Q: A lone glutamate sits among the hydrophobic and polar side chains of a largely helical site on the UBN2 domain-containing protein from Cajanus cajan.

The target sequence, possibly one domain of that protein, is: MWDTLKVTHEDTNDVKRSRRNTLTHEYELFRMNQNESIENMQKRFTHIINNLSSLGKVFPNEDLINKFLRCLSRE

The starting nanobody is: QVQLQESGGGLVQPGGSLRLSCAASGRTSSSLVMGWFRQAPGKGREFVASILTGLDLTDYTDSVKGRFTISRDNAKNTMYLQMNNLKPEDTATYYCARHRPYGSITIPESYDHWGQGTQVTVSS

Predicted complex (target, then binder):
Amino acid sequence: MWDTLKVTHEDTNDVKRSRRNTLTHEYELFRMNQNESIENMQKRFTHIINNLSSLGKVFPNEDLINKFLRCLSRE
Amino acid sequence: QVQLQESGGGLVQPGGSLRLSCAASGRTSSSLVMGWFRQAPGKGREFVASILTGLDLTDYTDSVKGRFTISRDNAKNTMYLQMNNLKPEDTATYYCARHRPYGSITIPESYDHWGQGTQVTVSS
């Protein structure tokens, strides 16, 4: 279970920081998988972005759009 | 081949509203990013708004934020631009366009298909 519980103390802040770093790395490496539908790719991207937002890391919409487009497979 | 057709332009008083439509057609007419641009006489095409379908991520040029809303009905292959609180400086020919997979969403050269344009005139 991904831990979406509230962050309310120092130990929780360390967990939050570690998850943010992990998700940021996933965002940086994000790419279309082999034989993946664009719909599924969008769901995976949305999951990363929403979880980063809940951990305090947000991106301008222009940057998100351009990032997603750069990650598409040429087929 | 993709074809784009704008509609909904017209003459409106300052403070008024218009809704532009962009119908897409063709065997492979779906696109991930669609955009609206506008061109006033003697000027280049200016980015207005864009939408990434499925994610509902939208972007707007600063001068229209809070007044214009881009949306898409994927079942109808139609994109919309709701324009509220129109000002004389919004007067232009409005074009819808399909984004290539490469390049910035705000640059006209990054779009490979364009509609014919629809005139929006905001005048007293």

How do they meet?

A: All structures and binding effects here are computed, with no binder made or measured. Numbering runs sequentially along each chain, without an antibody scheme. The nanobody's CDR2 leucines, Leu52, Leu55 and Leu57, cover target Phe45, Leu64, Ile65 and Phe68, while the loop's backbone hydrogen-bonds to target Gln42 and Asn61. CDR1 meets target Ile38, Leu69 and Leu72. That glutamate, target Glu62, lies against the binder's Asp59 and Ile105.

Q: Would mutating the binder's leucine 52 to isoleucine and tyrosine 102 to glutamate make binding weaker or stronger?

A: Weaker, by prediction. Leu52 rests on target Ile65 and Phe68, while Tyr102 in CDR3 has no consistent partner. The variant cannot be placed reliably, so its contacts offer no explanation. The starting design remains the parent, the best design so far and the basis for further mutations.

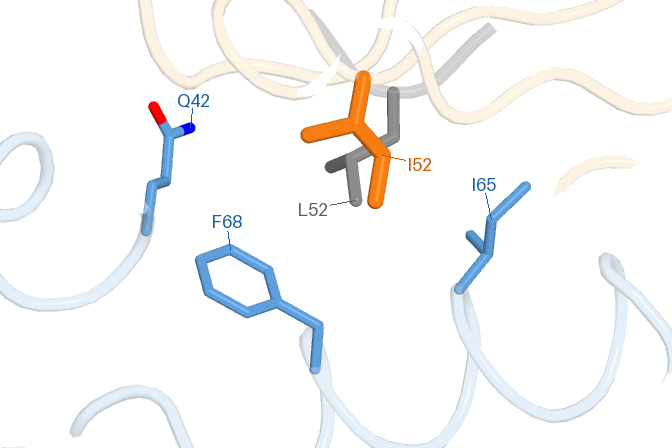
Leucine 52 to isoleucine near target Gln42, Ile65 and Phe68, with the old side chain gray, the new one orange and target residues blue. The close-ups each come from a single predicted structure, whose polar contacts are dashed; some don't hold up in repeat predictions, and the text doesn't count them.

Q: How do leucine 52 to threonine and glycine 54 to arginine change affinity?

A: They are predicted to lower it, and leave the binding position uncertain. Threonine offers less hydrocarbon to target Ile65 and Phe68, and arginine may crowd the spot where Gly54 grazes target Gln42.

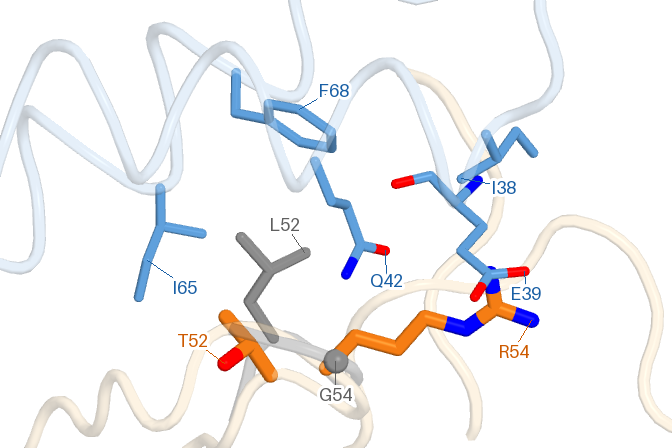
Leucine 52 to threonine and glycine 54 to arginine, with target Gln42, Ile65 and Phe68.

Q: Relative to the parent, is a variant with leucine 57 to phenylalanine and isoleucine 105 to valine tighter or looser?

A: Looser, as modelled, with no dependable pose. A rigid ring may fit poorly where Leu57 meets target Leu64 and Ile65, and valine shortens the CDR3 side chain touching target Glu62 and Ile65.

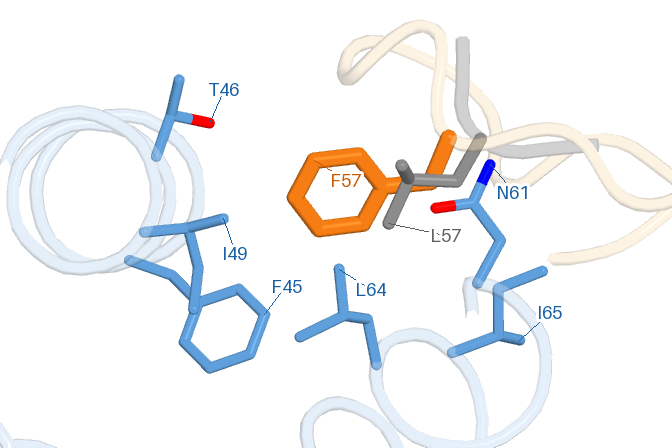
Leucine 57 to phenylalanine, with target Phe45, Asn61, Leu64 and Ile65.

Q: Would leucine 57 to serine with threonine 106 to asparagine bind more weakly or more strongly?

A: More weakly, the prediction suggests. The new contacts are unresolved, but a small, polar serine probably cannot cover target Leu64 and Ile65 as leucine does. The parent's Thr106 only brushes target Glu62.

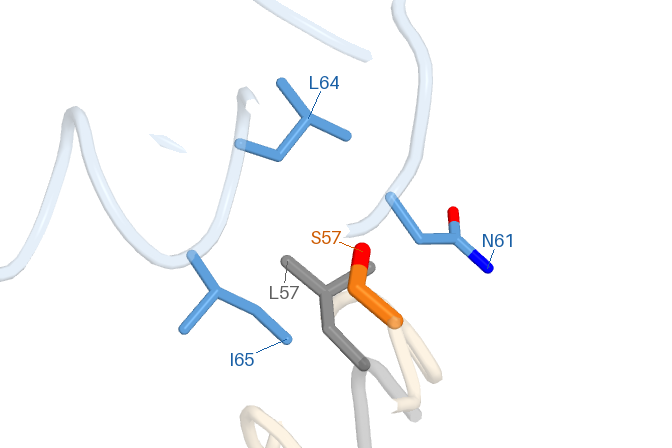
Leucine 57 to serine, with target Asn61, Leu64 and Ile65.

Q: What do threonine 53 to isoleucine and leucine 57 to isoleucine do to affinity?

A: They raise predicted affinity. Position 53 keeps its hydrogen bond to target Gln42, which uses the backbone and so can survive a side-chain swap. Ile57 still touches target Leu64 and Ile65 and adds Asn61. Branching nearer the backbone may suit this surface, though either mutation could be responsible. Both enter the new parent.

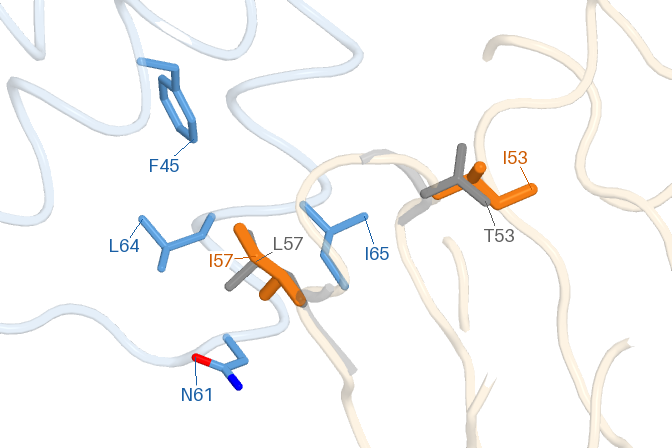
Leucine 57 to isoleucine and threonine 53 to isoleucine, with target Phe45, Asn61, Leu64 and Ile65.

Q: Against that parent, is threonine 58 to asparagine with isoleucine 105 to threonine tighter or looser?

A: Looser, by prediction. Asn58 preserves the backbone hydrogen bond to target Asn61. However, Ile105 sits against target Glu62 and Ile65, whereas Thr105 merely skims Ile65, Asn66 and Leu69. The binder's Leu55 also loses target Phe45, so packing seems to be given up with no new bond in return.

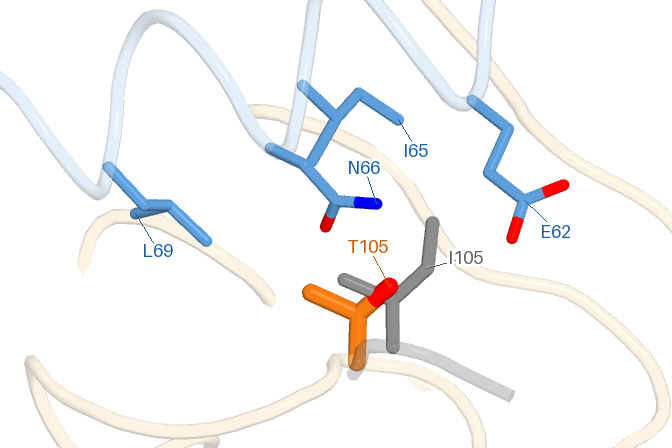
Isoleucine 105 to threonine, with target Glu62, Ile65, Asn66 and Leu69.

Q: Would leucine 32 to glycine plus glycine 54 to leucine weaken or strengthen binding?

A: The expected effect is weaker binding, and no clear pose emerges. Glycine removes the CDR1 side chain that spans target Ile38, Leu69 and Leu72, a plausible cost, while added bulk near target Gln42 may contribute.

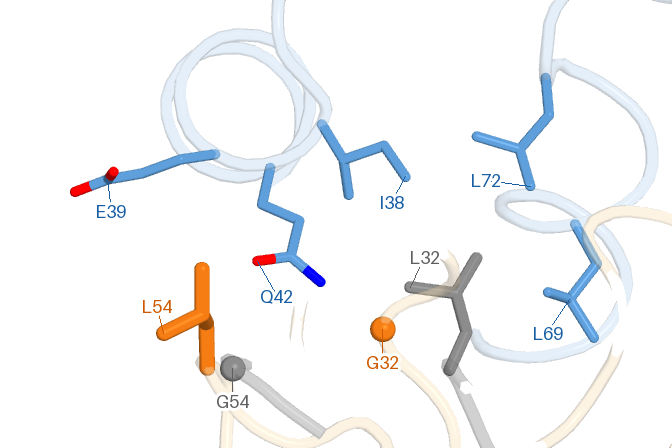
Leucine 32 to glycine and glycine 54 to leucine, with target Ile38, Gln42, Leu69 and Leu72.

Q: How does affinity respond to glycine 54 to tyrosine and isoleucine 105 to valine?

A: It is predicted to fall. The variant's placement is unreliable, but glycine permits backbone shapes that tyrosine resists, which could matter beside target Gln42. Valine also offers less surface to target Glu62 and Ile65.

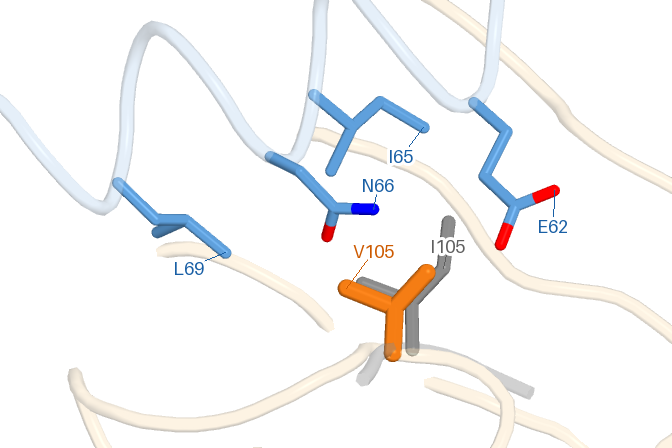
Isoleucine 105 to valine, with target Glu62, Ile65, Asn66 and Leu69.

Q: Is glycine 54 to histidine with isoleucine 105 to threonine tighter or looser than the parent?

A: Looser in the prediction, with no trustworthy contacts to inspect. This again puts a ring near target Gln42 while shrinking the side chain on target Ile65, and the two effects cannot be separated.

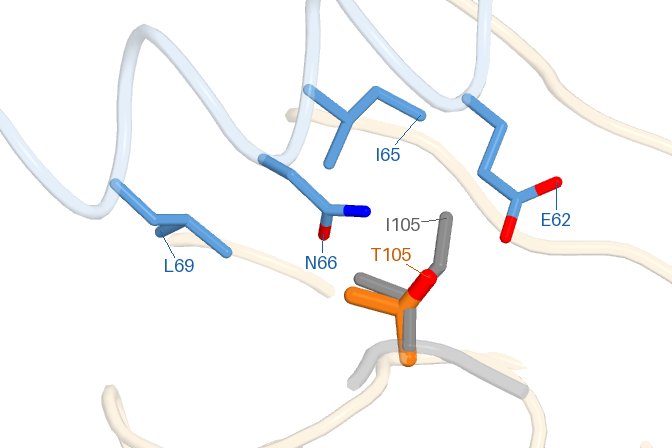
Isoleucine 105 to threonine beside target Glu62, Ile65, Asn66 and Leu69.

Q: Would leucine 52 to tyrosine with isoleucine 57 to asparagine be a weaker or a stronger binder?

A: Far weaker, as computed. In the parent, these side chains cover target Leu64, Ile65 and Phe68. The new arrangement is uncertain, but tyrosine may be too bulky and asparagine too polar for that hydrophobic patch.

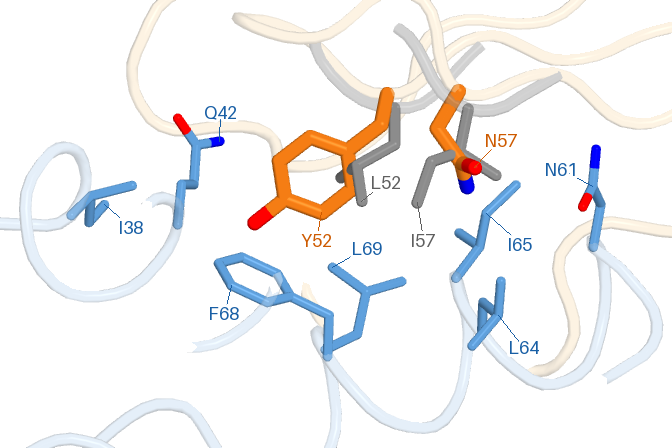
Isoleucine 57 to asparagine and leucine 52 to tyrosine, overlaid on the parent's pose, with target Asn61, Leu64, Ile65 and Phe68.

Q: How do leucine 55 to phenylalanine and aspartate 59 to glutamate change affinity?

A: They lower predicted affinity sharply, and the variant finds no convincing position. Leu55 nestles against target Gln42 and Phe45, where a ring may not fit. Glutamate keeps a negative charge near target Glu62, on a longer arm.

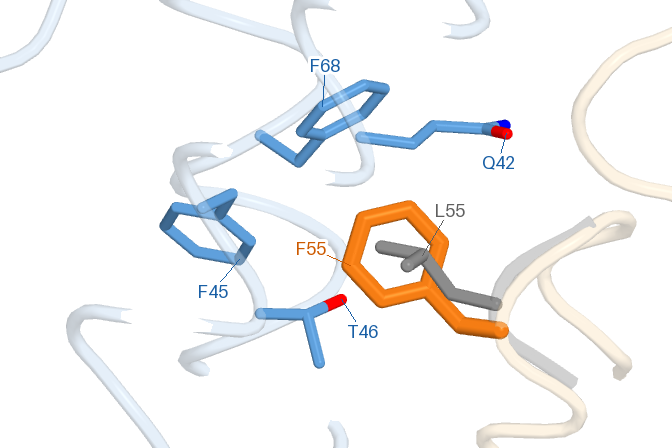
Leucine 55 to phenylalanine, with target Gln42, Phe45, Thr46 and Phe68.

Q: Do aspartate 59 to serine and isoleucine 105 to leucine give a tighter or a looser binder?

A: Neither; predicted affinity roughly matches the parent's. Ser59 touches target Glu62 without the charge repulsion, while Leu105 keeps target Ile65 and trades Glu62 for Asn66. The effects may be small or may cancel, and neither mutation is kept.

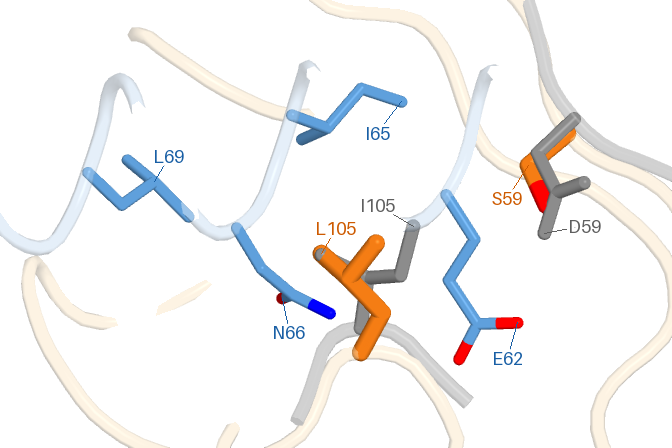
Isoleucine 105 to leucine and aspartate 59 to serine, with target Glu62, Ile65 and Asn66.

Q: Would isoleucine 105 to serine with threonine 106 to arginine bind more weakly or more strongly?

A: More strongly, by prediction. Ser105 gives up isoleucine's packing but hydrogen-bonds to target Asn66 through both backbone and side chain. Where Thr106 hardly reaches target Glu62, Arg106 lies against it and forms a salt bridge. These polar pairings apparently outweigh the lost packing, including that of binder Leu32 on target Leu69. This variant becomes the parent.

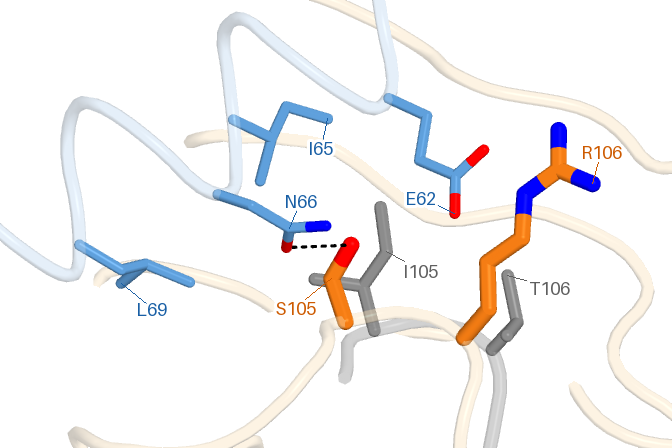
Isoleucine 105 to serine and threonine 106 to arginine, with target Glu62, Ile65 and Asn66.

Q: What happens to affinity with glycine 54 to serine and leucine 55 to threonine?

A: It drops steeply in the prediction. Ser54 gains a hydrogen bond to target Gln42, and binder His99 picks up target Leu69. Yet Thr55 retains only target Gln42, losing Phe45. That hydrophobic contact, or glycine's flexibility, seems worth more than the gains.

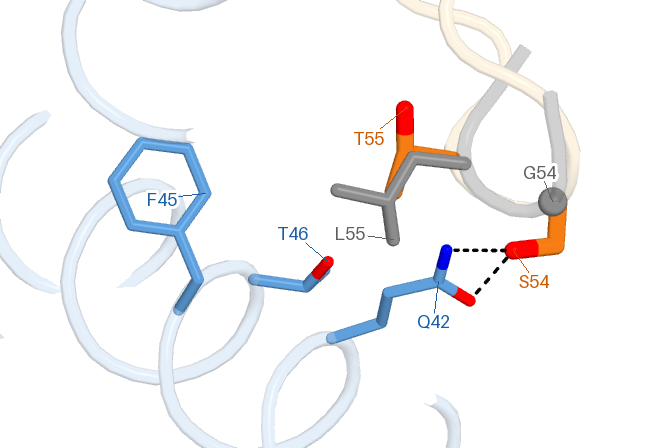
Leucine 55 to threonine and glycine 54 to serine, with target Gln42, Phe45 and Thr46.

Q: Relative to the parent, is proline 101 to leucine with serine 104 to threonine tighter or looser?

A: Much tighter, as modelled. In CDR3, Pro101 and Ser104 only graze target Leu69 and Asn66, respectively. Leu101 now settles on target Leu72, and Thr104, with its extra methyl, on target Asn66. Binder Leu32 also gains target Phe68, and binder His99 gains target Leu69, suggesting a closer fit overall. Both mutations carry forward.

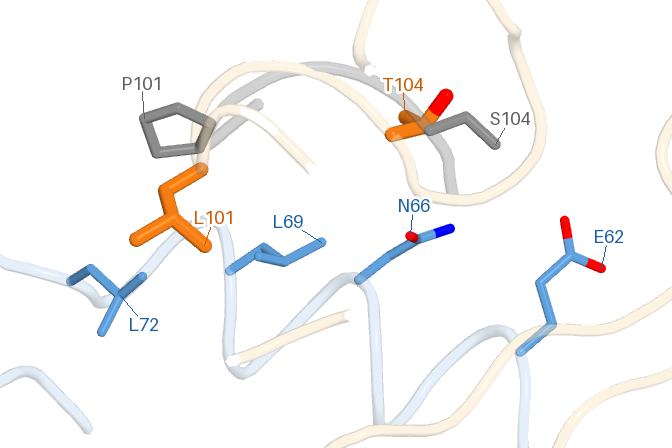
Proline 101 to leucine and serine 104 to threonine, with target Asn66, Leu69 and Leu72.

Q: Would glycine 103 to aspartate and threonine 104 to serine make binding weaker or stronger?

A: Far weaker, the prediction says. Ser104 scarcely reaches target Asn66, and binder Leu32 loses target Phe68. Gly103 only brushes target Leu69, and aspartate brings a charge there with just glancing contact to target Asn66 and Leu69. This fits a useful role for threonine's methyl, though losing glycine could matter as much.

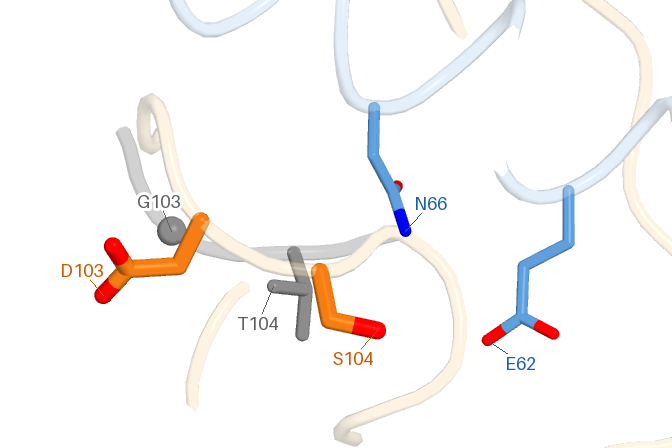
Glycine 103 to aspartate and threonine 104 to serine, with target Glu62 and Asn66.

Q: How do leucine 55 to lysine and tyrosine 102 to lysine change affinity?

A: They are expected to lower it. Lys55 touches target Thr46 in place of Gln42 and Phe45. In this parent Tyr102 leans on target Arg74, whereas Lys102 has no lasting contact, perhaps because the positive charges repel.

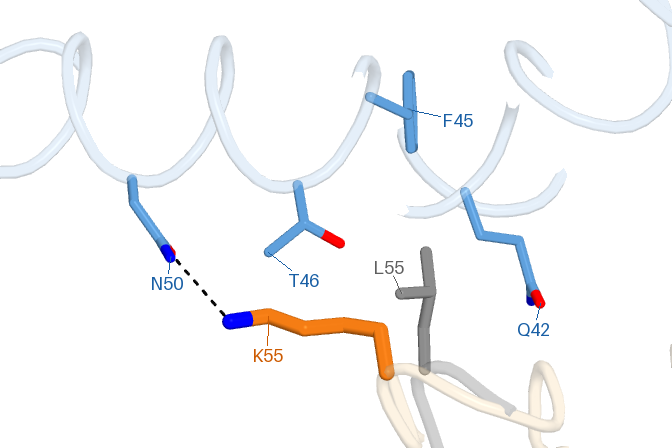
Leucine 55 to lysine, with target Gln42, Phe45, Thr46 and Asn50.

Q: Which design comes out best overall?

A: The one carrying Ile53, Ile57, Leu101, Thr104, Ser105 and Arg106. It is predicted to bind far better than the start, with a confidently modelled interface.

Its sequence is: QVQLQESGGGLVQPGGSLRLSCAASGRTSSSLVMGWFRQAPGKGREFVASILIGLDITDYTDSVKGRFTISRDNAKNTMYLQMNNLKPEDTATYYCARHRLYGTSRIPESYDHWGQGTQVTVSS

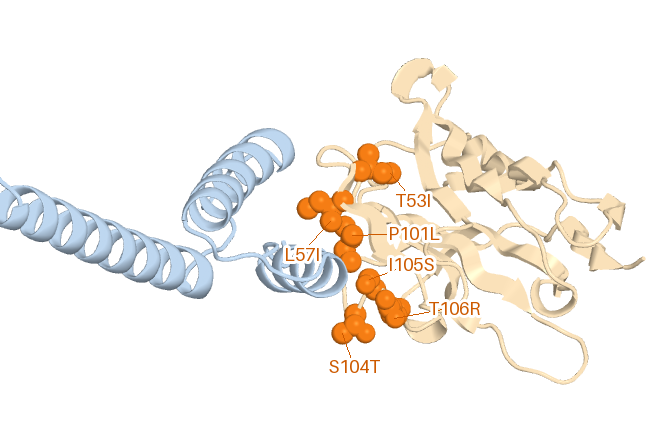
The whole final complex, with the target pale blue, the binder pale orange and side chains that differ from the start as orange spheres.

Q: What does this target want from a binder?

A: The predictions favor medium-sized aliphatic side chains over its hydrophobic face. The binder's Leu32, Leu52, Leu55, Ile57 and Leu101 together cover target Ile38, Phe45, Leu64, Ile65, Phe68 and Leu72, while backbone hydrogen bonds from positions 53 and 58 hold target Gln42 and Asn61. At the polar edge, they favor small hydroxyl residues, Thr104 and Ser105, against target Asn66, and a positive Arg106 against target Glu62.

They disfavor variants that put rings or polar groups at binder positions 52, 55 or 57, strip away Leu32, place a charge at 102, or replace Gly54 or Gly103. Because every variant changes two residues at once, each single-position preference remains an inference.